The starting design is a three-helix minibinder that lays its middle helix across a largely hydrophobic face of the target, a PadR family transcriptional regulator from a Micrarchaeota archaeon.

Target sequence: MKEILKLKGGKEHLEKMAKKARTGFETFVLWLFSKRDMHGYELIRILSEEDGFDRAITAAMIYPLLNDMGRRGLLKHKTIPTGKRVKKVYSITPKGIKNLDEAKKRFRQNNLMGNFLREMLK

Starting design: SEELEALKERGKKFLDEVVDSVEEITEKGGDPELMQDVIAFAIFYYIIMMGLFKSGEVSFEEAMKSFEKFEEKLLAYLEEVLEEVEQ

Here is the predicted structure of the unmutated complex.
Amino acid sequence: MKEILKLKGGKEHLEKMAKKARTGFETFVLWLFSKRDMHGYELIRILSEEDGFDRAITAAMIYPLLNDMGRRGLLKHKTIPTGKRVKKVYSITPKGIKNLDEAKKRFRQNNLMGNFLREMLK
Amino acid sequence: SEELEALKERGKKFLDEVVDSVEEITEKGGDPELMQDVIAFAIFYYIIMMGLFKSGEVSFEEAMKSFEKFEEKLLAYLEEVLEEVEQ
């Protein structure tokens, strides 16, 4: 098993793939916002209701992601009072739509994750 | 289908194991930003494999084998990280 990973190269490769996969997850989240506006809470609920995601999807993971996407101009938000609290409703921006369209083209032209998965079968 | 449900159950078990390891590493002082990247990796891998299976691009056997191999790599990595933080 350790030979497959190679002590140093395997660890570094996995960490590089994890960073690339985070960008892919960001694109998936952006795609969800292309379908409708949502609170961060609604996003967490929708994702957590998928089998297996209930423990992996947390506010600690999602809110920093949404804030970063907002800072980069991919999402915008407005604050809406909800009972005693205020909540942010996130919406995709024109820049976010362009980013999503570019990501879709790259996926169709270059299936890097699919190639990685096929290599794991060998 | 029966195959789809088997893959979901396999993926849930895997994700739970990743979360257990990440929680232990984080409690012992591991890098929380790196651990969040690892969880995102496991989630995205699951999403992609389920999508490829549902679209017919990979067979059930290919998906199961890929899960097993990815799990071995990721959990071995997490075991290494755990050993490092315990030193």
């Amino acid at each position: 098993m350790k030979e497959i990973l190679k002590l140093k190269g395997g660890k570094e490769h996995l960490e590089k793939m994890a960073k690339k996969a985070r960008t892919g997850f960001e694109t998936f989240v952006l795609w969800l916002f292309s379908k409708r506006d949502m609170h961060g809470y609604e996003l967490i609920r929708i994702l957590s209701e998928e089998d297996g995601f209930d423990r992996a999807i947390t506010a600690a993971m999602i809110y920093p992601l949404l804030n970063d996407m907002g800072r980069r101009g991919l999402l915008k938000h407005k604050t809406i009072p909800t009972g005693k609290r205020v909540k942010k409703v996130y919406s995709i921006t024109p820049k976010g739509i362009k980013n999503l369209d570019e990501a879709k083209k790259r996926f169709r032209q270059n299936n890097l994750m699919g190639n990685f998965l096929r290599e794991m079968l060998k | 289908s029966e195959e789809l449900e088997a893959l979901k159950e396999r993926g849930k078990k895997f994700l739970d194991e990743v979360v257990d390891s990440v929680e232990e590493i984080t409690e012992k002082g591991g890098d929380p930003e790196l651990m969040q990247d690892v969880i995102a990796f496991a989630i995205f891998y699951y999403i992609i494999m389920m999508g490829l299976f549902k679209s017919g691009e990979v067979s059930f056997e290919e998906a199961m084998k890929s899960f097993e191999k990815f799990e071995e790599k990721l959990l071995a990595y997490l075991e290494e990280v755990l050993e490092e933080v315990e030193q």

On that middle helix, the binder's Phe41, Ile43, Phe44 and Ile47 meet target residues including Ala21, Phe25 and Phe53. The binder's first helix runs beside a target loop, where its Asp16, Asp20 and Glu23 form salt bridges with the target's Arg55. Its third helix reaches the target's Leu14 and Met120. All structures and binding effects here are computed estimates, untested by experiment. Every mutation is in the binder, and each design is built on and compared with the current lead, initially the starting design.

Q: What does Asp16Lys + Ile43Leu + Tyr77Phe do?

A: It gives a predicted loss, and the model no longer places the binder reliably. In the current lead, Asp16 pairs with the target's Arg55, Ile43 nestles among its Phe25, Phe53, Ala56, Ile57 and Met61, and Tyr77 hydrogen-bonds to its Glu15. Reversing a charge, reshaping a buried side chain and removing a hydroxyl could each contribute.

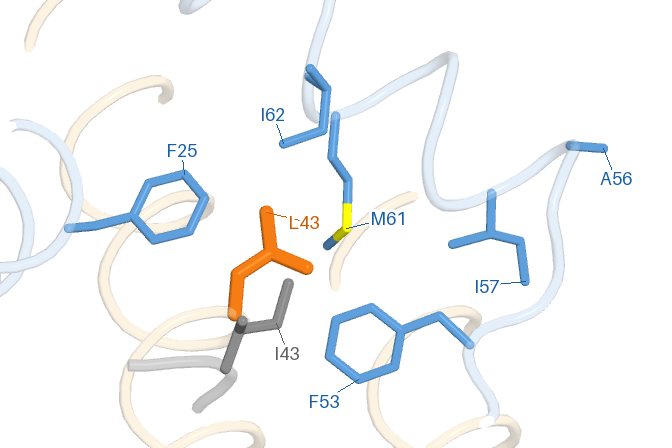
Ile43Leu beside the target's Phe25, Phe53, Ile57 and Met61, with the old side chain in gray, the new one in orange and target residues in blue. Throughout, dashed lines are the polar contacts of just the one model drawn; the discussion ignores those that don't recur across predictions.

Q: How does Lys73Ile fare?

A: This design is predicted to bind more tightly and becomes the current lead. On the third helix, Lys73 lay against the target's Met120, whereas Ile73 meets its Ile4 and Lys8. The binder's Tyr77 also picks up the target's Leu5. A nonpolar side chain probably suits this patch, enough to outweigh losses elsewhere, including a hydrogen bond from the binder's Lys69.

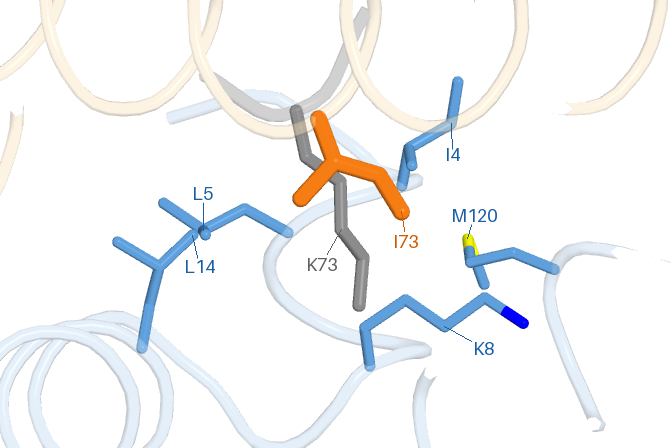
Lys73Ile with the target's Ile4, Lys8 and Met120.

Q: What about Glu5Thr + Ile43Val + Phe70Ile?

A: The result is a predicted loss. Val43 keeps the target's Phe25, Phe53 and Ile57 but no longer reaches Ala56 or Met61. Thr5 removes a negative charge near the target's Asp51, and position 70 has no lasting contact before or after. An underfilled pocket at 43 is a plausible cause, though the mutations are not separated.

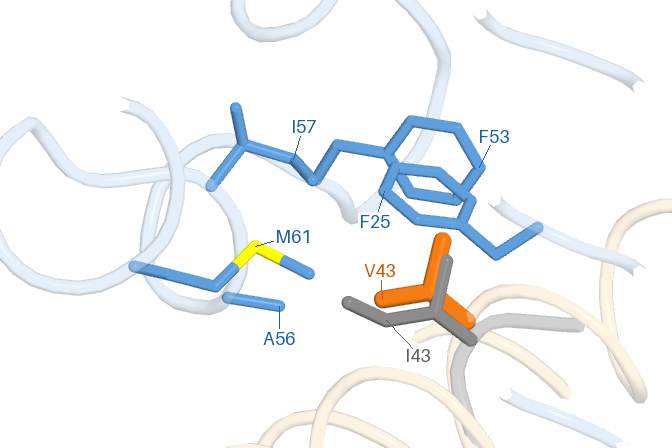
Ile43Val among the target's Phe25, Phe53, Ala56, Ile57 and Met61.

Q: Where does Met49Arg + Lys69Arg + Leu74Met land?

A: Predicted binding is about the same. Position 49 has no steady target contact in either form. Arg69 no longer sits near the like-charged Lys8 of the target, while Met74 gives up Leu74's contact with the target's Leu14. These effects may be small, or may cancel.

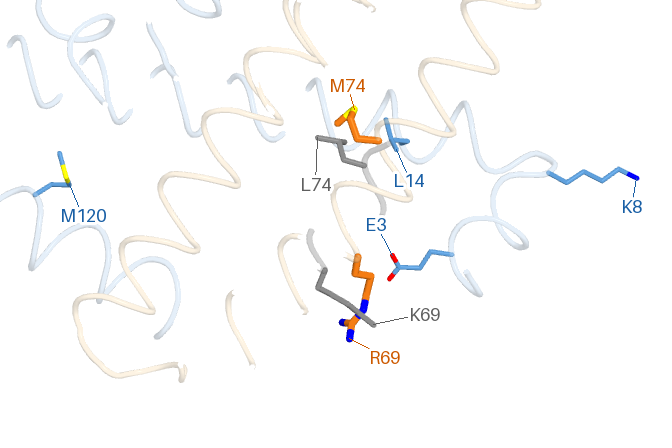
Lys69Arg + Leu74Met near the target's Lys8, Leu14 and Met120.

Q: What happens with Gly11Thr?

A: The prediction hardly moves. Gly11, on the first helix, has no regular target partner, and threonine only grazes the target's Asp51 and Phe53. Elsewhere, the binder's Glu80 gains the target's Lys11 while its Asp16 loses the salt bridge to Arg55, so contacts shift without net benefit.

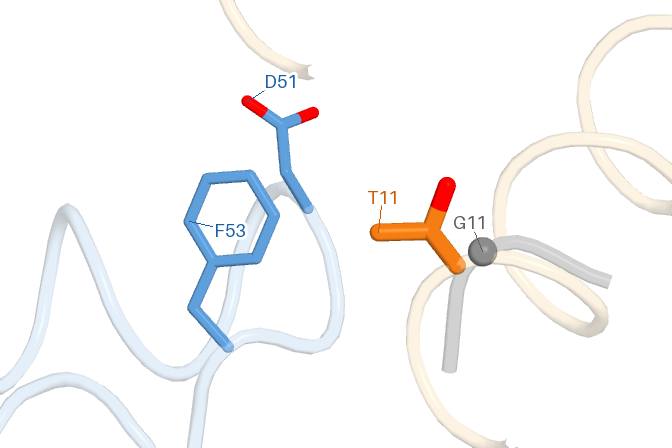
Gly11Thr next to the target's Asp51 and Phe53.

Q: What comes of Lys8Ser + Phe70Met + Ile73Asp?

A: A large predicted loss, with no dependable bound arrangement. The binder's Lys8 had rested against the target's Asp51, and its Ile73 against the target's Ile4 and Lys8, while Phe70 had no steady partner. Aspartate is costly to bury, which makes position 73 a suspect, but the other mutations may share the blame.

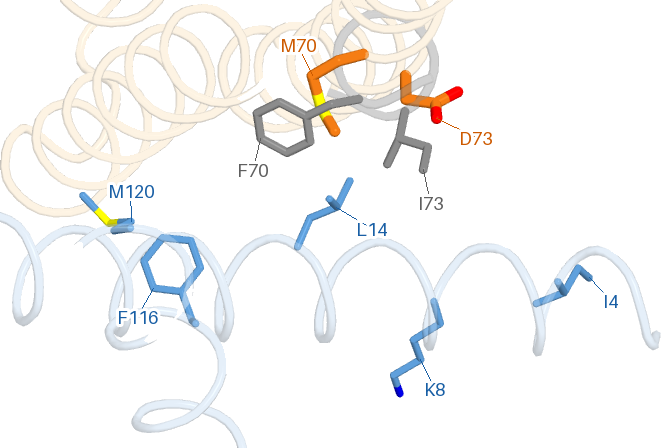
Ile73Asp + Phe70Met with the target's Ile4, Lys8, Phe116 and Met120.

Q: And Val58Ile + Glu80Tyr?

A: Binding is predicted to stay about level. Ile58, in a binder loop, reaches the target's Leu121, which valine did not. Tyr80 leans on the target's Lys11, where Glu80 touched Leu5. Contacts at these edges seem to count for little.

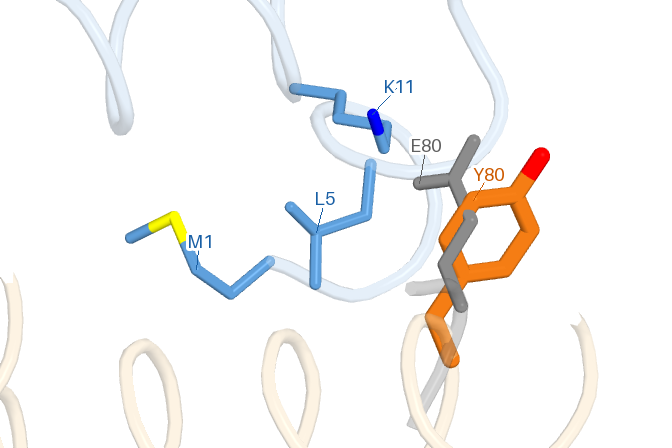
Glu80Tyr near the target's Leu5 and Lys11.

Q: What is the effect of Lys69His + Ala76Ser?

A: There is no clear predicted change. His69 trades a position near the target's positive Lys8 for contact with its Met120, and residue 76 stays out of the interface. The binder's Tyr77 loses the target's Leu5, perhaps offsetting any benefit.

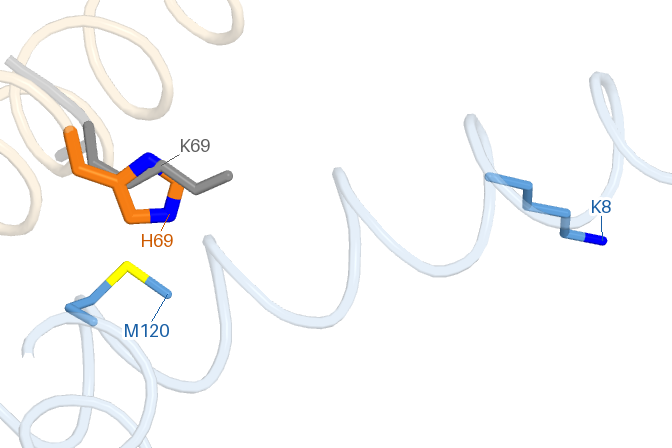
Lys69His with the target's Lys8 and Met120.

Q: How does Leu34Ala + Ile43Pro turn out?

A: This design is predicted to bind far more weakly, and its placement on the target becomes uncertain. Leu34 lay against the target's Glu15, and Ile43 filled the pocket between its Phe25 and Phe53. Proline lacks the backbone hydrogen that a helix needs, so it probably distorts the middle helix, although the shortening at 34 could also matter.

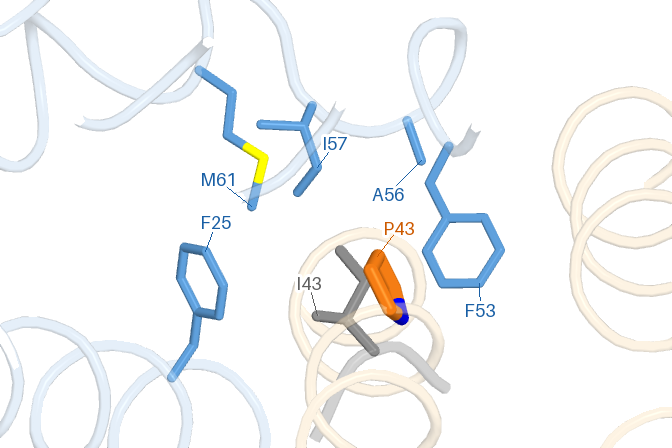
Ile43Pro among the target's Phe25, Phe53, Ile57 and Met61.

Q: What does Gln36Met + Ile39Lys + Tyr45Met bring?

A: It brings a predicted gain, and all three mutations pass into the current lead. Met36 exchanges glutamine's hydrogen bond to the target's Arg22 for packing against Arg22 and Met61. Ile39 only brushed the target's Ala56, whereas Lys39 hydrogen-bonds to that residue's backbone and lies along Ala56 and Met61. Met45 reaches the target's Phe116, where tyrosine had no stable contact. Long, flexible side chains may fit these margins better, but none can be credited alone.

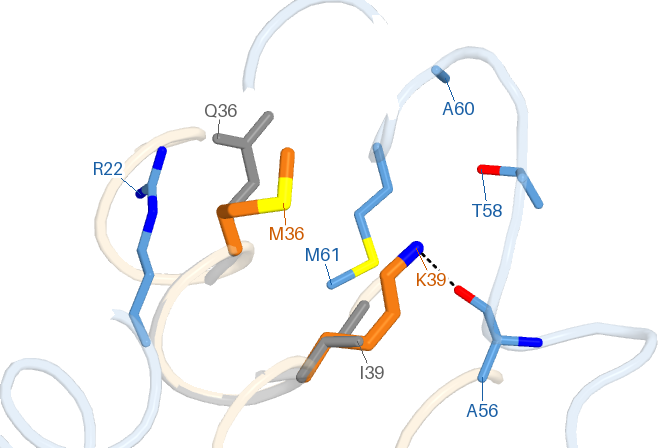
Ile39Lys + Gln36Met with the target's Arg22, Ala56 and Met61.

Q: How about Phe41Met + Lys69Arg?

A: The design comes out roughly even in predicted binding. Met41 holds on to the target's Leu14, Met17, Ala18 and Ala21 but lets go of Met113 and Phe116. Arg69 touches the target's Met120, as lysine did. An aromatic ring appears dispensable at 41.

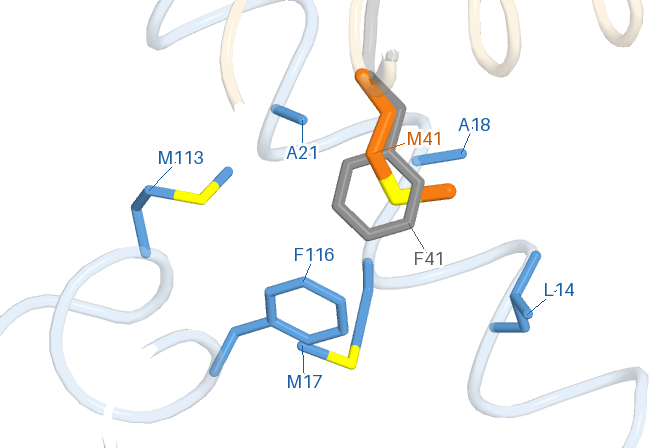
Phe41Met with the target's Leu14, Met17, Ala18, Ala21, Met113 and Phe116.

Q: What follows from Asp16Glu + Leu34Ile + Glu72Ser?

A: Predicted binding is essentially unchanged. Glu16 only skims the target's Arg55, where aspartate formed a salt bridge. Ile34 keeps the target's Glu15, and position 72 remains free. New nonpolar contacts, such as the binder's Met45 with the target's Leu117, may balance the losses.

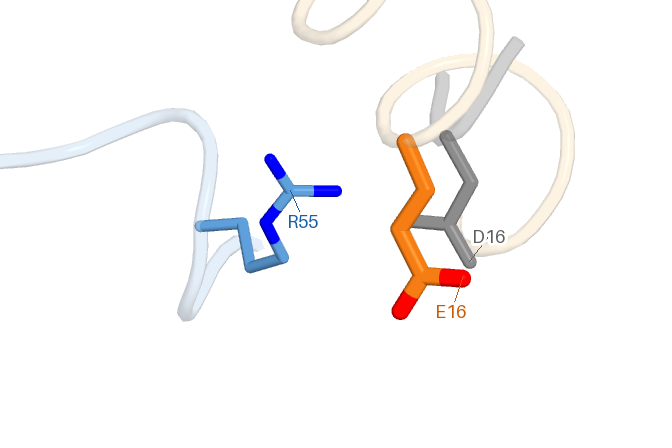
Asp16Glu beside the target's Arg55.

Q: What does the model make of Phe41Trp?

A: It predicts weaker binding. Trp41 retains the target's Met17, Ala18 and Ala21 but loses Leu14, Met113 and Phe116. The binder's Phe70 and Leu74 also part from the target's Leu117 and Leu14. Since methionine shed Met113 and Phe116 without evident cost, the likelier problem is that tryptophan's bulk pushes neighboring surfaces apart.

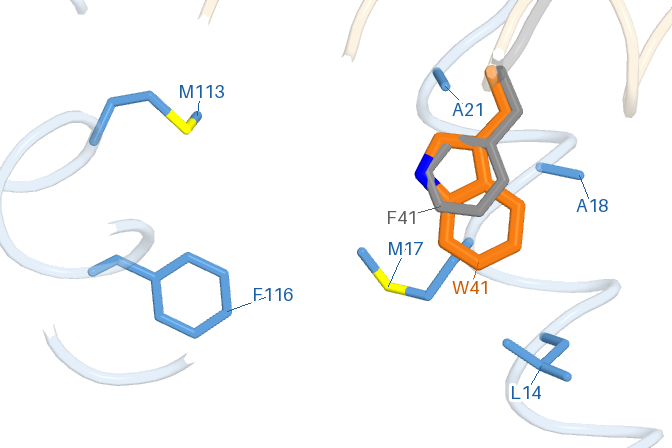
Phe41Trp with the target's Leu14, Met17, Ala21, Met113 and Phe116.

Q: What happens with Leu34Val?

A: The predicted effect is negligible. Valine rests against the target's Glu15 just as leucine did, and the binder's Ile48 picks up the target's Phe107. Together with the isoleucine variant, this suggests that position 34 accepts various branched side chains.

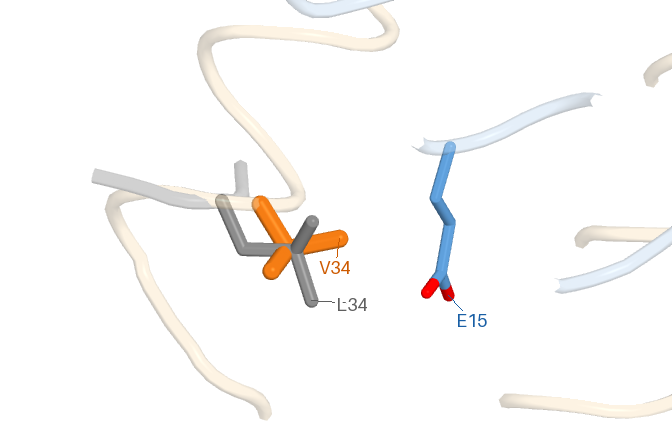
Leu34Val next to the target's Glu15.

Q: How does Tyr46Ile compare?

A: It is predicted to bind about as well as the current lead. Ile46 preserves contact with the target's Phe53 but cannot make tyrosine's hydrogen bond to the backbone of the target's Asp51. That bond seems expendable, though its loss may be offset by the binder's Glu5 moving away from the like-charged Asp51.

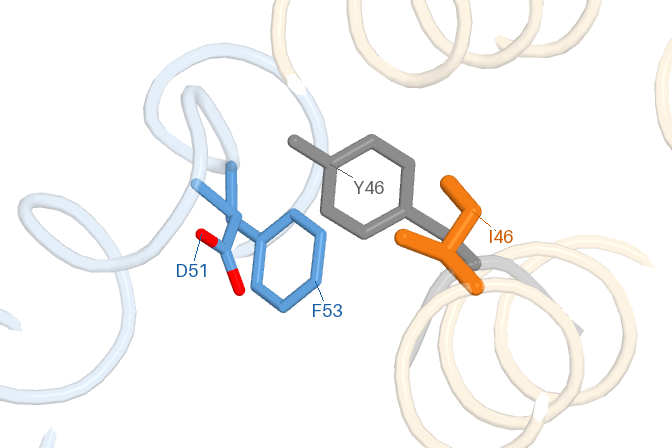
Tyr46Ile with the target's Asp51 and Phe53.

Q: Where does Phe44Leu + Ile47Met come out?

A: The pair yields a predicted gain and is carried forward. Leu44 stays against the target's Ala21 and Gly24 while giving up Met113. Met47 keeps the target's Phe53 and extends to Phe28, which isoleucine did not reach in the current lead. A smaller residue at 44 and a longer one a helical turn away may fit the surface better, but their separate effects are unknown.

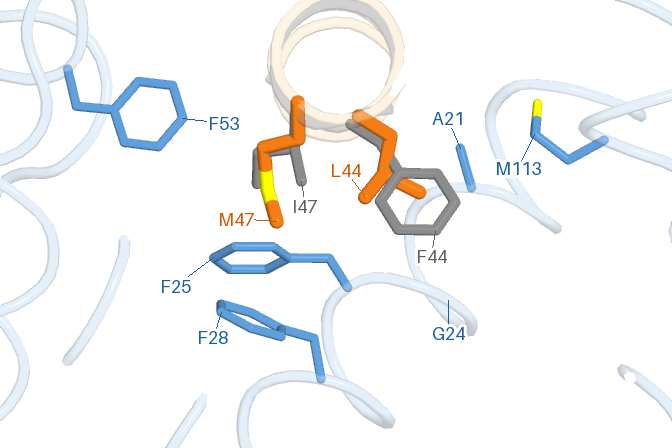
Phe44Leu + Ile47Met with the target's Ala21, Gly24, Phe28, Phe53 and Met113.

That design is the best overall. It carries Gln36Met + Ile39Lys + Phe44Leu + Tyr45Met + Ile47Met + Lys73Ile and is predicted to bind far more tightly than the start, with a confidently modeled interface.

Final design: SEELEALKERGKKFLDEVVDSVEEITEKGGDPELMMDVKAFAILMYMIMMGLFKSGEVSFEEAMKSFEKFEEILLAYLEEVLEEVEQ

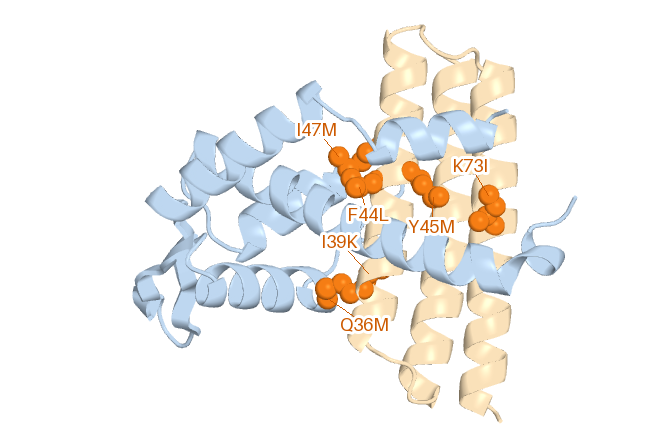
The whole final complex, with the target in pale blue, the binder in pale orange and side chains that differ from the start as orange spheres.

For this target, the predictions favor a middle helix with well-fitted hydrophobic side chains. Binder position 43 looks best as isoleucine, between the target's Phe25, Phe53, Ile57 and Met61. Every design replacing it fares worse, though each carries other mutations too. Position 41 accepts phenylalanine or methionine against the target's Met17, Ala18 and Ala21. Leu44 and Met47 are favored as a pair, facing the target's Ala21 and Gly24 and its Phe28 and Phe53, respectively. Met36, Lys39 and Met45 are favored as a group, with the first two covering the target's Met61, although Met45 has no steady contact in the final model.

On the third helix, isoleucine at 73 is the only mutation with a predicted gain on its own. Its partner shifts between models, ending at the target's Met120, so its nonpolar character may matter more than any one contact. Around this core, the final model keeps the binder's Asp16, Asp20 and Glu23 at the target's Arg55, Glu33 and Asp37 at Arg22, and Tyr77 at Glu15. Binder positions 34, 46 and 69 appear more forgiving.

The predictions argue against tryptophan at 41 and, less directly, against proline or a shorter side chain at 43, aspartate at 73 and a positive charge facing the target's Arg55.